User: The target is a HIT family protein from Actinomycetota.

Target sequence: MADFDPSCELCEAARFTHWYHEDDVCWIADCEVCSVPMVVWKPHGTEPSAADLAHMLACLTRVGEQRFGAEAFTIDREMRQIPTHFHAHCRDAEWFRLRQVRRMSRYTGVGTDRVER

Starting minibinder: SKEYVRKFFEDFLDDLKNQVVQPSADELIEELRELMDRVMEENRGKSMREFISALIEDLKDFKEEKYEQISRQFRLMLKIFIEILELFRAAQ

In silico complex, binder last:
């Protein structure tokens, strides 16, 4: 029951994008929203075992090395859109850089500290 | 203000926690938090430019000292974060 939710898109596992990998634990395909590879744990849930987690991250690392190059990506385990089903992305270094730039811009000259101007 | 740099740094530590996969990550992140505390204290009263320079220097030292203990992803994230601090310093 907890292992599958028919209303969950990640449980459906429809093949709309390029798939890099599939085994008994997980699958890896391009995310429909952000177009980077993501690994999805096959059971519906948020807490894979330590062995499943290590396996998934090793597979995703291999895909990231293939797609971006060995020192040009990070693993992003934050679940934003579907927090009920474990998945992770590999994101290129430029994504991380832009994330930091946006944060810096947000913190400068804006917000409640505007009183100081 | 220096508090904005502290907030920016804490967001970066959250990114490390969420994105870096290695056994000692939590301890290394705590060392970085302690590093920030020391930089804040040692540079009280100094200009923003001087404060950011001190932070950059200590982060570069951390990266060099921990080179063999931190993963490629950890090193990449530190490199990028340092680069962003250098841009912020230049804008001061």
């Amino acid at each position: 029951m907890a292992d599958f939710d028919p209303s969950c898109e990640l449980c459906e596992a429809a093949r709309f994008t390029h798939w890099y990998h599939e085994d008994d634990v997980c699958w890896i395909a391009d995310c429909e929203v952000c177009s980077v590879p993501m690994v999805v744990w096959k059971p519906h849930g948020t807490e894979p075992s330590a062995a499943d987690l290590a396996h998934m991250l090793a597979c995703l690392t291999r895909v990231g090395e293939q797609r971006f190059g060995a020192e040009a990506f990070t693993i992003d385990r934050e679940m934003r859109q579907i927090p009920t089903h474990f998945h992770a992305h590999c994101r290129d270094a430029e994504w991380f850089r832009l994330r930091q730039v946006r944060r810096m811009s947000r913190y400068t000259g804006v917000g409640t500290d505007r009183v100081e101007r | 203000s220096k508090e904005y740099v502290r907030k920016f740094f804490e967001d970066f530590l959250d990114d490390l926690k969420n994105q870096v996969v290695q056994p000692s990550a939590d301890e290394l992140i705590e060392e970085l938090r302690e590093l920030m505390d020391r930089v804040m204290e040692e540079n009280r009263g100094k200009s923003m430019r001087e404060f950011i320079s001190a932070l950059i220097e200590d982060l570069k030292d951390f990266k060099e000292e921990k080179y063999e203990q931190i993963s490629r992803q950890f090193r990449l994230m530190l490199k990028i974060f340092i680069e962003i601090l250098e841009l912020f310093r230049a804008a001061q």

Model: All structures and binding effects described here are computed predictions rather than measurements.

User: What does D15R do to the binder?

Model: D15, in helix 1, forms salt bridges with the target's R99 and R103, hydrogen-bonds to Q100 and rests against F96. The substitution is predicted to diminish binding sharply, so the starting design remains the current lead. The variant cannot be placed reliably on the target, probably because it brings a long, positive side chain up against two arginines.

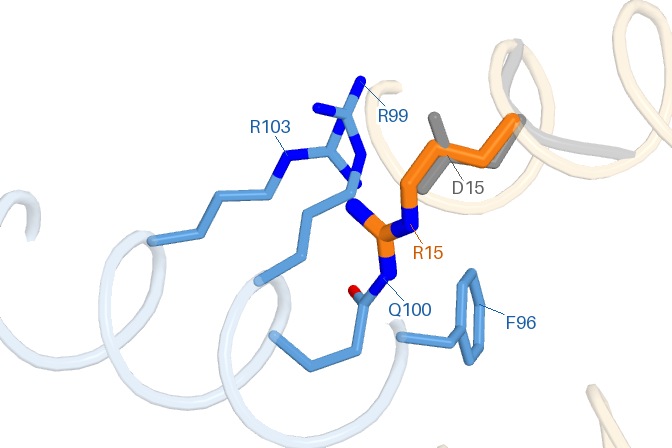
D15R is overlaid on the starting pose beside target F96, R99, Q100 and R103, with the old side chain gray, the new one orange and target residues blue. Here and below, any dashes link polar atoms that lie close in one sampled model; the text follows the consensus of the predictions, so the two can differ.

User: What about I84V?

Model: I84, in helix 4, touches the target's M104. Valine is expected to enhance affinity, and this design becomes the current lead. V84 meets target Q100 and V101 as well as M104, which suggests that the smaller side chain settles more closely against that helix.

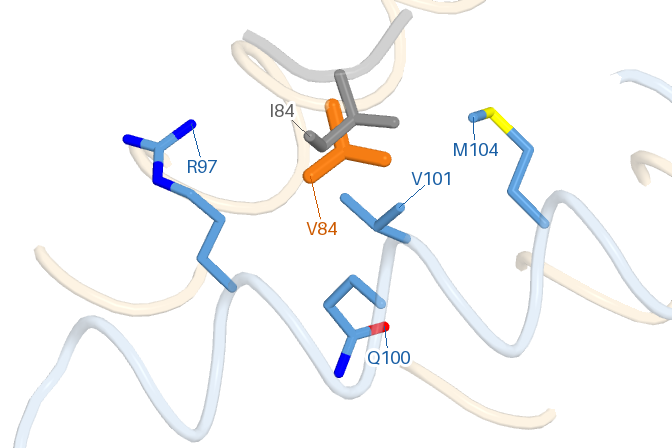
I84V is shown with target R97, Q100, V101 and M104.

User: With V84 in place, how does D15I fare?

Model: D15 still pairs with target R99 and R103 and contacts Q100 and F96. Isoleucine is predicted to diminish binding and is not kept. It lies against target F96 and R103, but lacks the salt bridges and the hydrogen bond, a likely cost in this design.

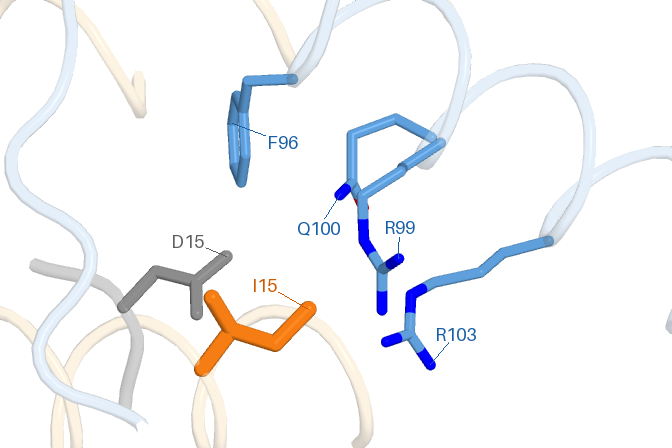
D15I appears among target F96, R99, Q100 and R103.

User: And L76N?

Model: L76, in helix 4, only grazes the target's E71, A72, F73, T74 and A93. Asparagine is expected to reduce affinity greatly, so leucine stays. N76 still brushes target E71, F73 and T74, and such faint contacts do not explain so large an effect. A polar amide may be poorly satisfied here, or may destabilize the helix.

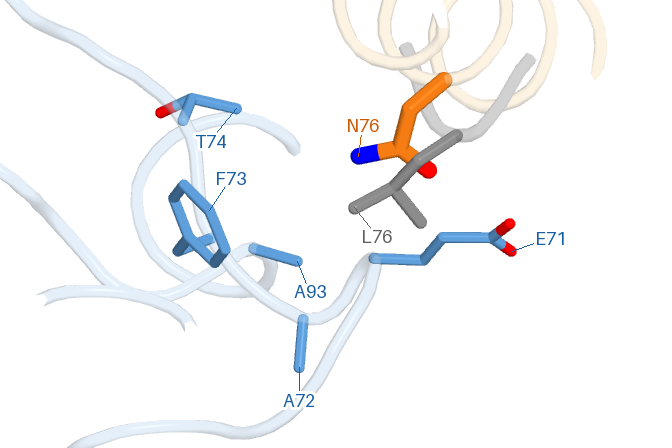
L76N is drawn with target E71, A72, F73, T74 and A93.

User: What happens with N18T?

Model: N18, in helix 1, makes a backbone hydrogen bond to the target's R77. This substitution is predicted to boost binding and joins I84V in the current lead. T18 keeps that bond, while the binder's neighboring Q19 gains hydrogen bonds to target D76 and the R77 backbone. The benefit may therefore be indirect and depend on the surroundings.

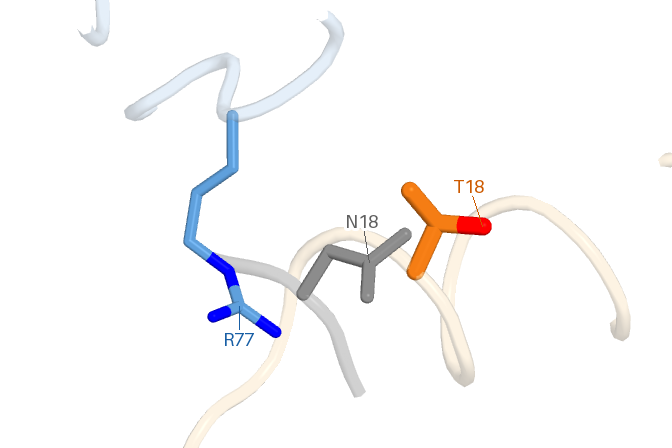
N18T sits beside target R77.

User: Does L87V matter?

Model: L87, in helix 4, has no lasting contact with the target. Predicted binding is about the same with valine, and the current lead stands. V87 does not engage the target either, which plausibly explains the indifference.

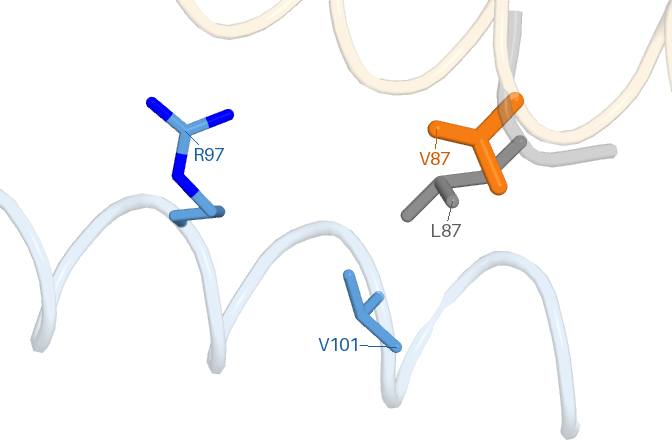
L87V is shown with target R97 and V101.

User: How about M77I?

Model: M77, in helix 4, leans on the target's F96. The design is expected to have reduced affinity and is set aside. I77 still reaches F96, but the binder's F12 loses that ring, and hydrogen bonds from D15 to target Q100 and from Q19 to target D76 disappear. Despite some new contacts elsewhere, branched isoleucine may fit less well than flexible methionine.

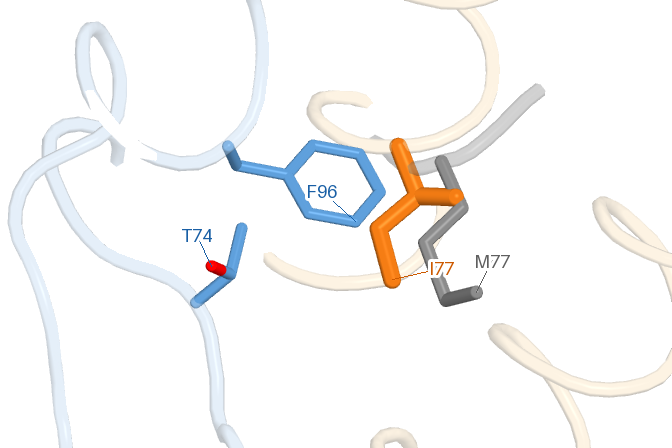
M77I appears with target T74 and F96.

User: What does I80L change?

Model: I80, in helix 4, nestles against the target's A93, F96 and R97. Leucine leaves expected affinity essentially level, so I80 stays. L80 keeps the A93 and F96 contacts. The binder's E83 loses its salt bridge to target R97 while its F81 gains contact with target Q100, changes that may offset each other.

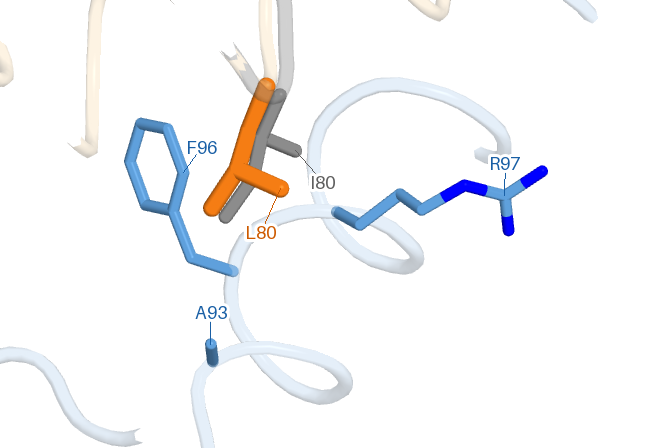
I80L is drawn beside target A93, F96 and R97.

User: And R72S?

Model: R72, in helix 4, hydrogen-bonds to the backbone of target A70 and F73 and lies along F73. Serine is predicted to diminish binding and is not carried forward. It merely skims target E71, and seems too short to reach the backbone groups that arginine engages.

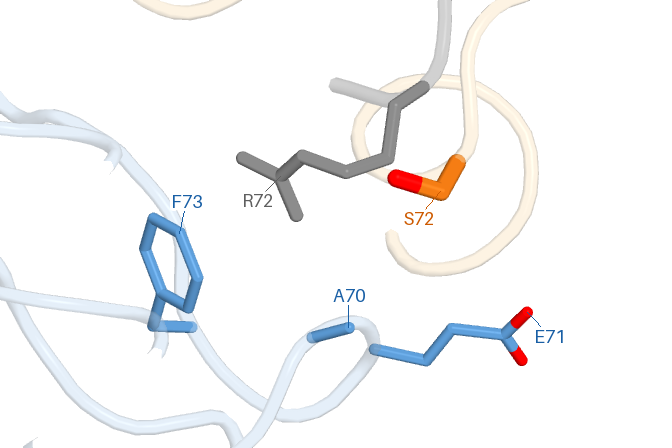
R72S is shown with target A70, E71 and F73.

User: What is the effect of Q19E?

Model: Q19, in helix 1, touches the target's D76 and hydrogen-bonds to it and to the R77 backbone. Glutamate is expected to reduce affinity, so glutamine remains. E19 keeps the backbone bond but loses the one to D76, and puts negative charge near target D76 and E78. Repulsion is the likely cause.

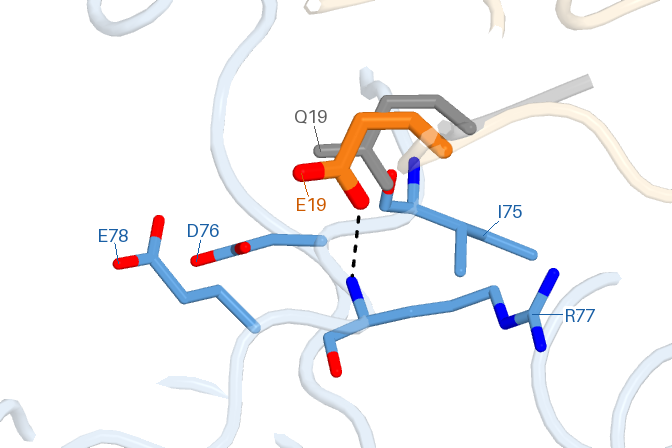
Q19E appears beside target I75, D76, R77 and E78.

User: How does F8Y do?

Model: F8, in helix 1, sits among the target's Q100, R103, M104 and Y107. The prediction is diminished binding, and the current lead holds. Y8 keeps those contacts and adds a hydrogen bond to the Q100 backbone, but the binder's Q19 loses its bonds to target D76 and R77. Accommodating the hydroxyl may shift this particular design at the expense of that distant patch.

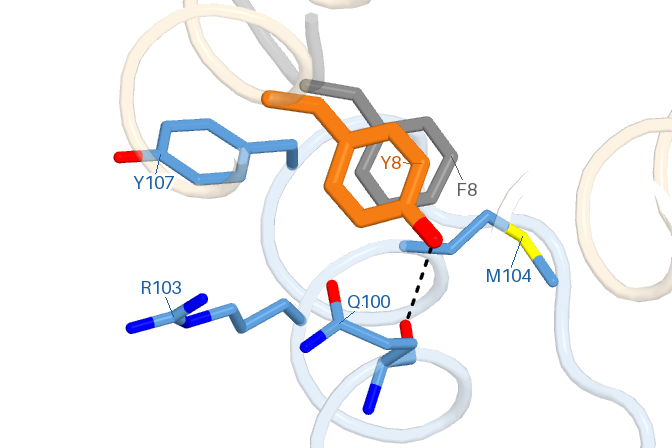
F8Y is drawn among target Q100, R103, M104 and Y107.

User: What about A91G?

Model: A91, near the end of helix 4, scarcely reaches the target's V110. No real change in binding is predicted, and alanine stays. Glycine makes no persistent contact, so this position probably contributes little to the interface.

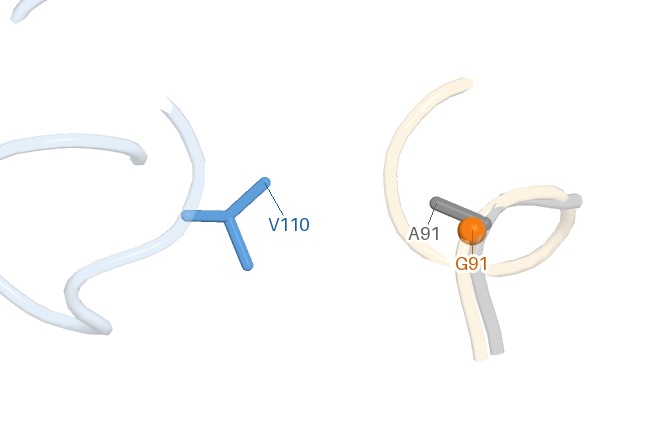
A91G is shown with target V110.

User: What comes of L76V?

Model: In the current lead, L76 rests on the target's T74. Valine is predicted to boost binding, and is carried forward with N18T+I84V. V76 lies against target E71 instead. Taken with the asparagine result, this suggests that a compact, nonpolar side chain suits the spot beside this target loop.

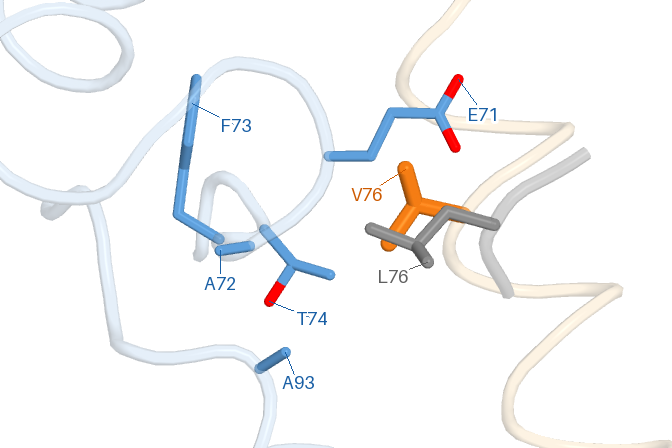
L76V appears with target E71, A72, F73, T74 and A93.

User: How does D15I behave on this background?

Model: D15 again bridges to target R99 and R103, bonds to Q100 and touches F96. This time expected affinity hardly moves, and D15 is retained. I15 contacts target F96 and R103 as before, so its contacts do not explain the different outcome. With N18T+L76V present, the design may depend less on those salt bridges.

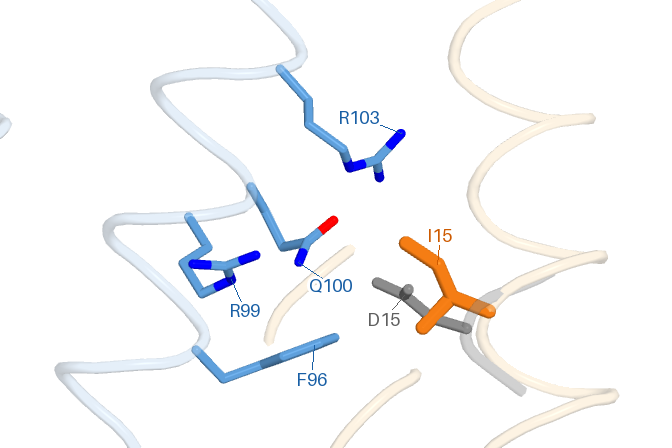
D15I is drawn with target F96, R99, Q100 and R103.

User: And K7E?

Model: K7, in helix 1, lies against the target's Y107. Reversing the charge has no appreciable effect on predicted binding, so lysine stays. E7 touches the same ring, suggesting that the contact relies on the side chain's carbon stem more than its charge.

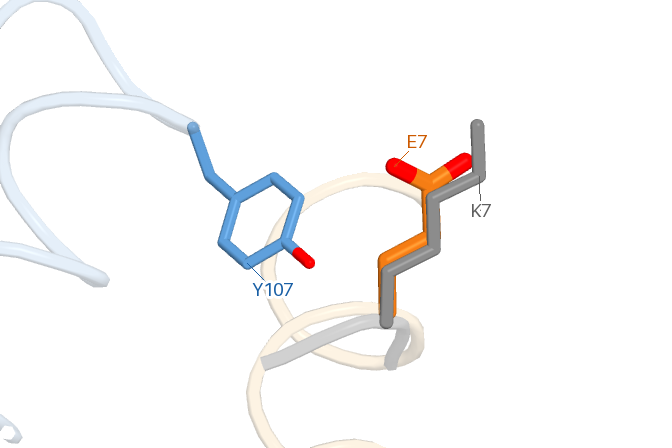
K7E sits beside target Y107.

User: What if T18N restores the asparagine?

Model: T18 holds the backbone hydrogen bond to target R77. Affinity is expected to stay much the same, and the current lead keeps threonine. N18 makes the same bond, which needs no particular side chain. Threonine's earlier advantage seems to fade once V76 is present.

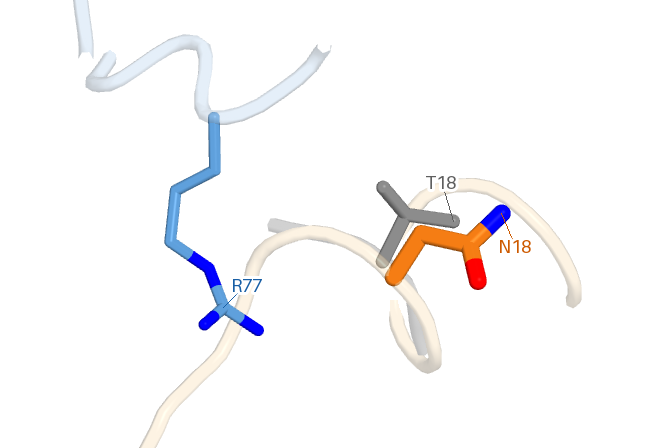
T18N is shown next to target R77.

User: What does D11E do?

Model: D11, in helix 1, touches the target's R103 and Y107, with a salt bridge to the first and a hydrogen bond to the second. Glutamate is predicted to bind comparably and is not adopted. E11 keeps these interactions and adds a backbone hydrogen bond to target R103 and a salt bridge with R106. The longer chain's flexibility may cancel those gains.

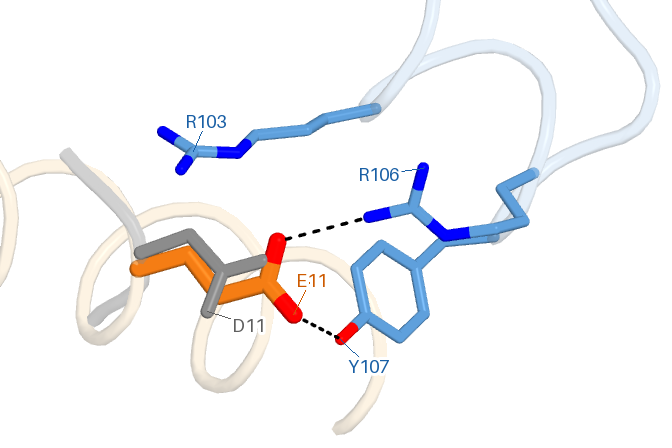
D11E appears with target R103, R106 and Y107.

User: And D11H?

Model: The starting point is the same D11, paired with target R103 and Y107. Histidine brings no clear shift in expected affinity, so aspartate remains. H11 touches and hydrogen-bonds to both residues, which may be enough without a salt bridge, even though the binder's D15 loses its contacts with target F96 and R99.

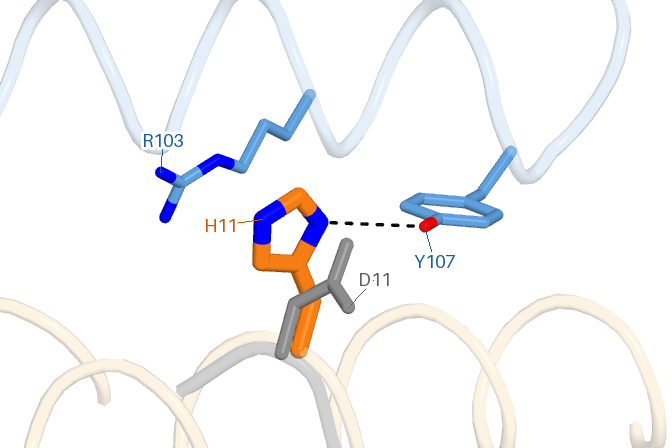
D11H is drawn beside target R103 and Y107.

User: How does F8Y fare with V76 present?

Model: F8 now contacts the target's Q100, R103 and M104. Predicted binding is roughly unchanged, and phenylalanine stays. Y8 adds contact with target Y107 and again bonds to the Q100 backbone. The binder's Q19 loses some contact with target R77 but keeps its hydrogen bonds, which may be why tyrosine is tolerated here.

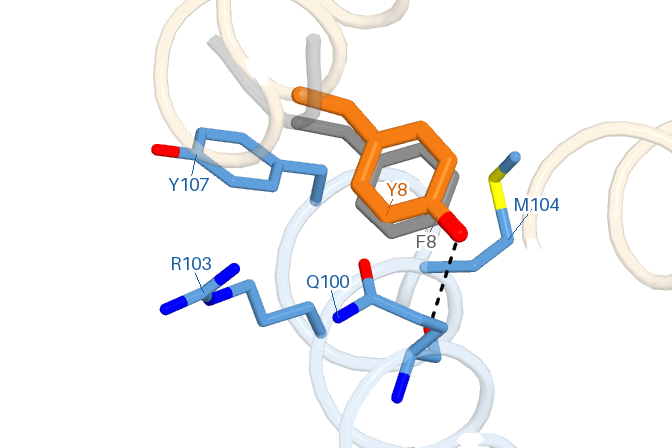
F8Y is shown among target Q100, R103, M104 and Y107.

User: Which design is best overall?

Model: It is the one carrying N18T+L76V+I84V, which together are expected to enhance affinity greatly over the start. Its interface is modelled with confidence.

Final sequence: SKEYVRKFFEDFLDDLKTQVVQPSADELIEELRELMDRVMEENRGKSMREFISALIEDLKDFKEEKYEQISRQFRVMLKIFIEVLELFRAAQ

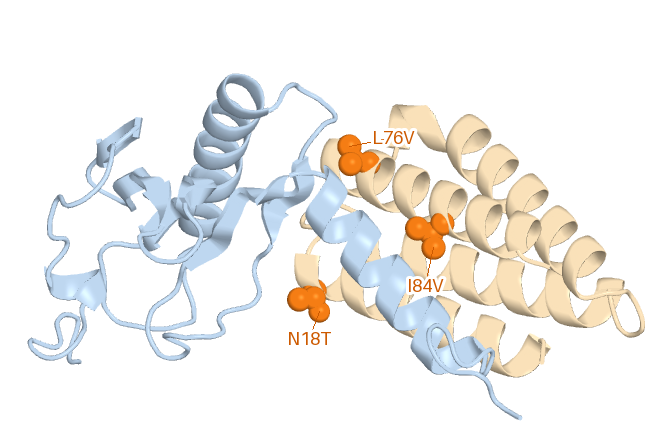
The whole final complex shows the target in pale blue and the binder in pale orange, with the N18T+L76V+I84V side chains as orange spheres.

User: What does this target want from a binder?

Model: The predictions favor a nonpolar core with well-matched polar groups around it. The binder's F12, M77 and I80 gather on target F96, while F8 and F88 meet target M104. Methionine is preferred to isoleucine at 77, leucine and isoleucine both serve at 80, and compact valine is favored at 76 and 84.

Among the polar positions, the binder's D11 and D15 complement the target's arginine-rich helix, although 11 also accepts glutamate or histidine. Neutral Q19 suits the acidic stretch at target D76 and E78, position 18 supplies a backbone bond to target R77, and the long R72 reaches the target backbone at A70 and F73. Binder positions 7, 87 and 91 tolerate the substitutions tried.

The predictions weigh most heavily against arginine at 15 and asparagine at 76, and also disfavor glutamate at 19 and serine at 72. Isoleucine at 15 and tyrosine at 8 are costly in one background and neutral in another, so aspartate and phenylalanine are the safer choices there.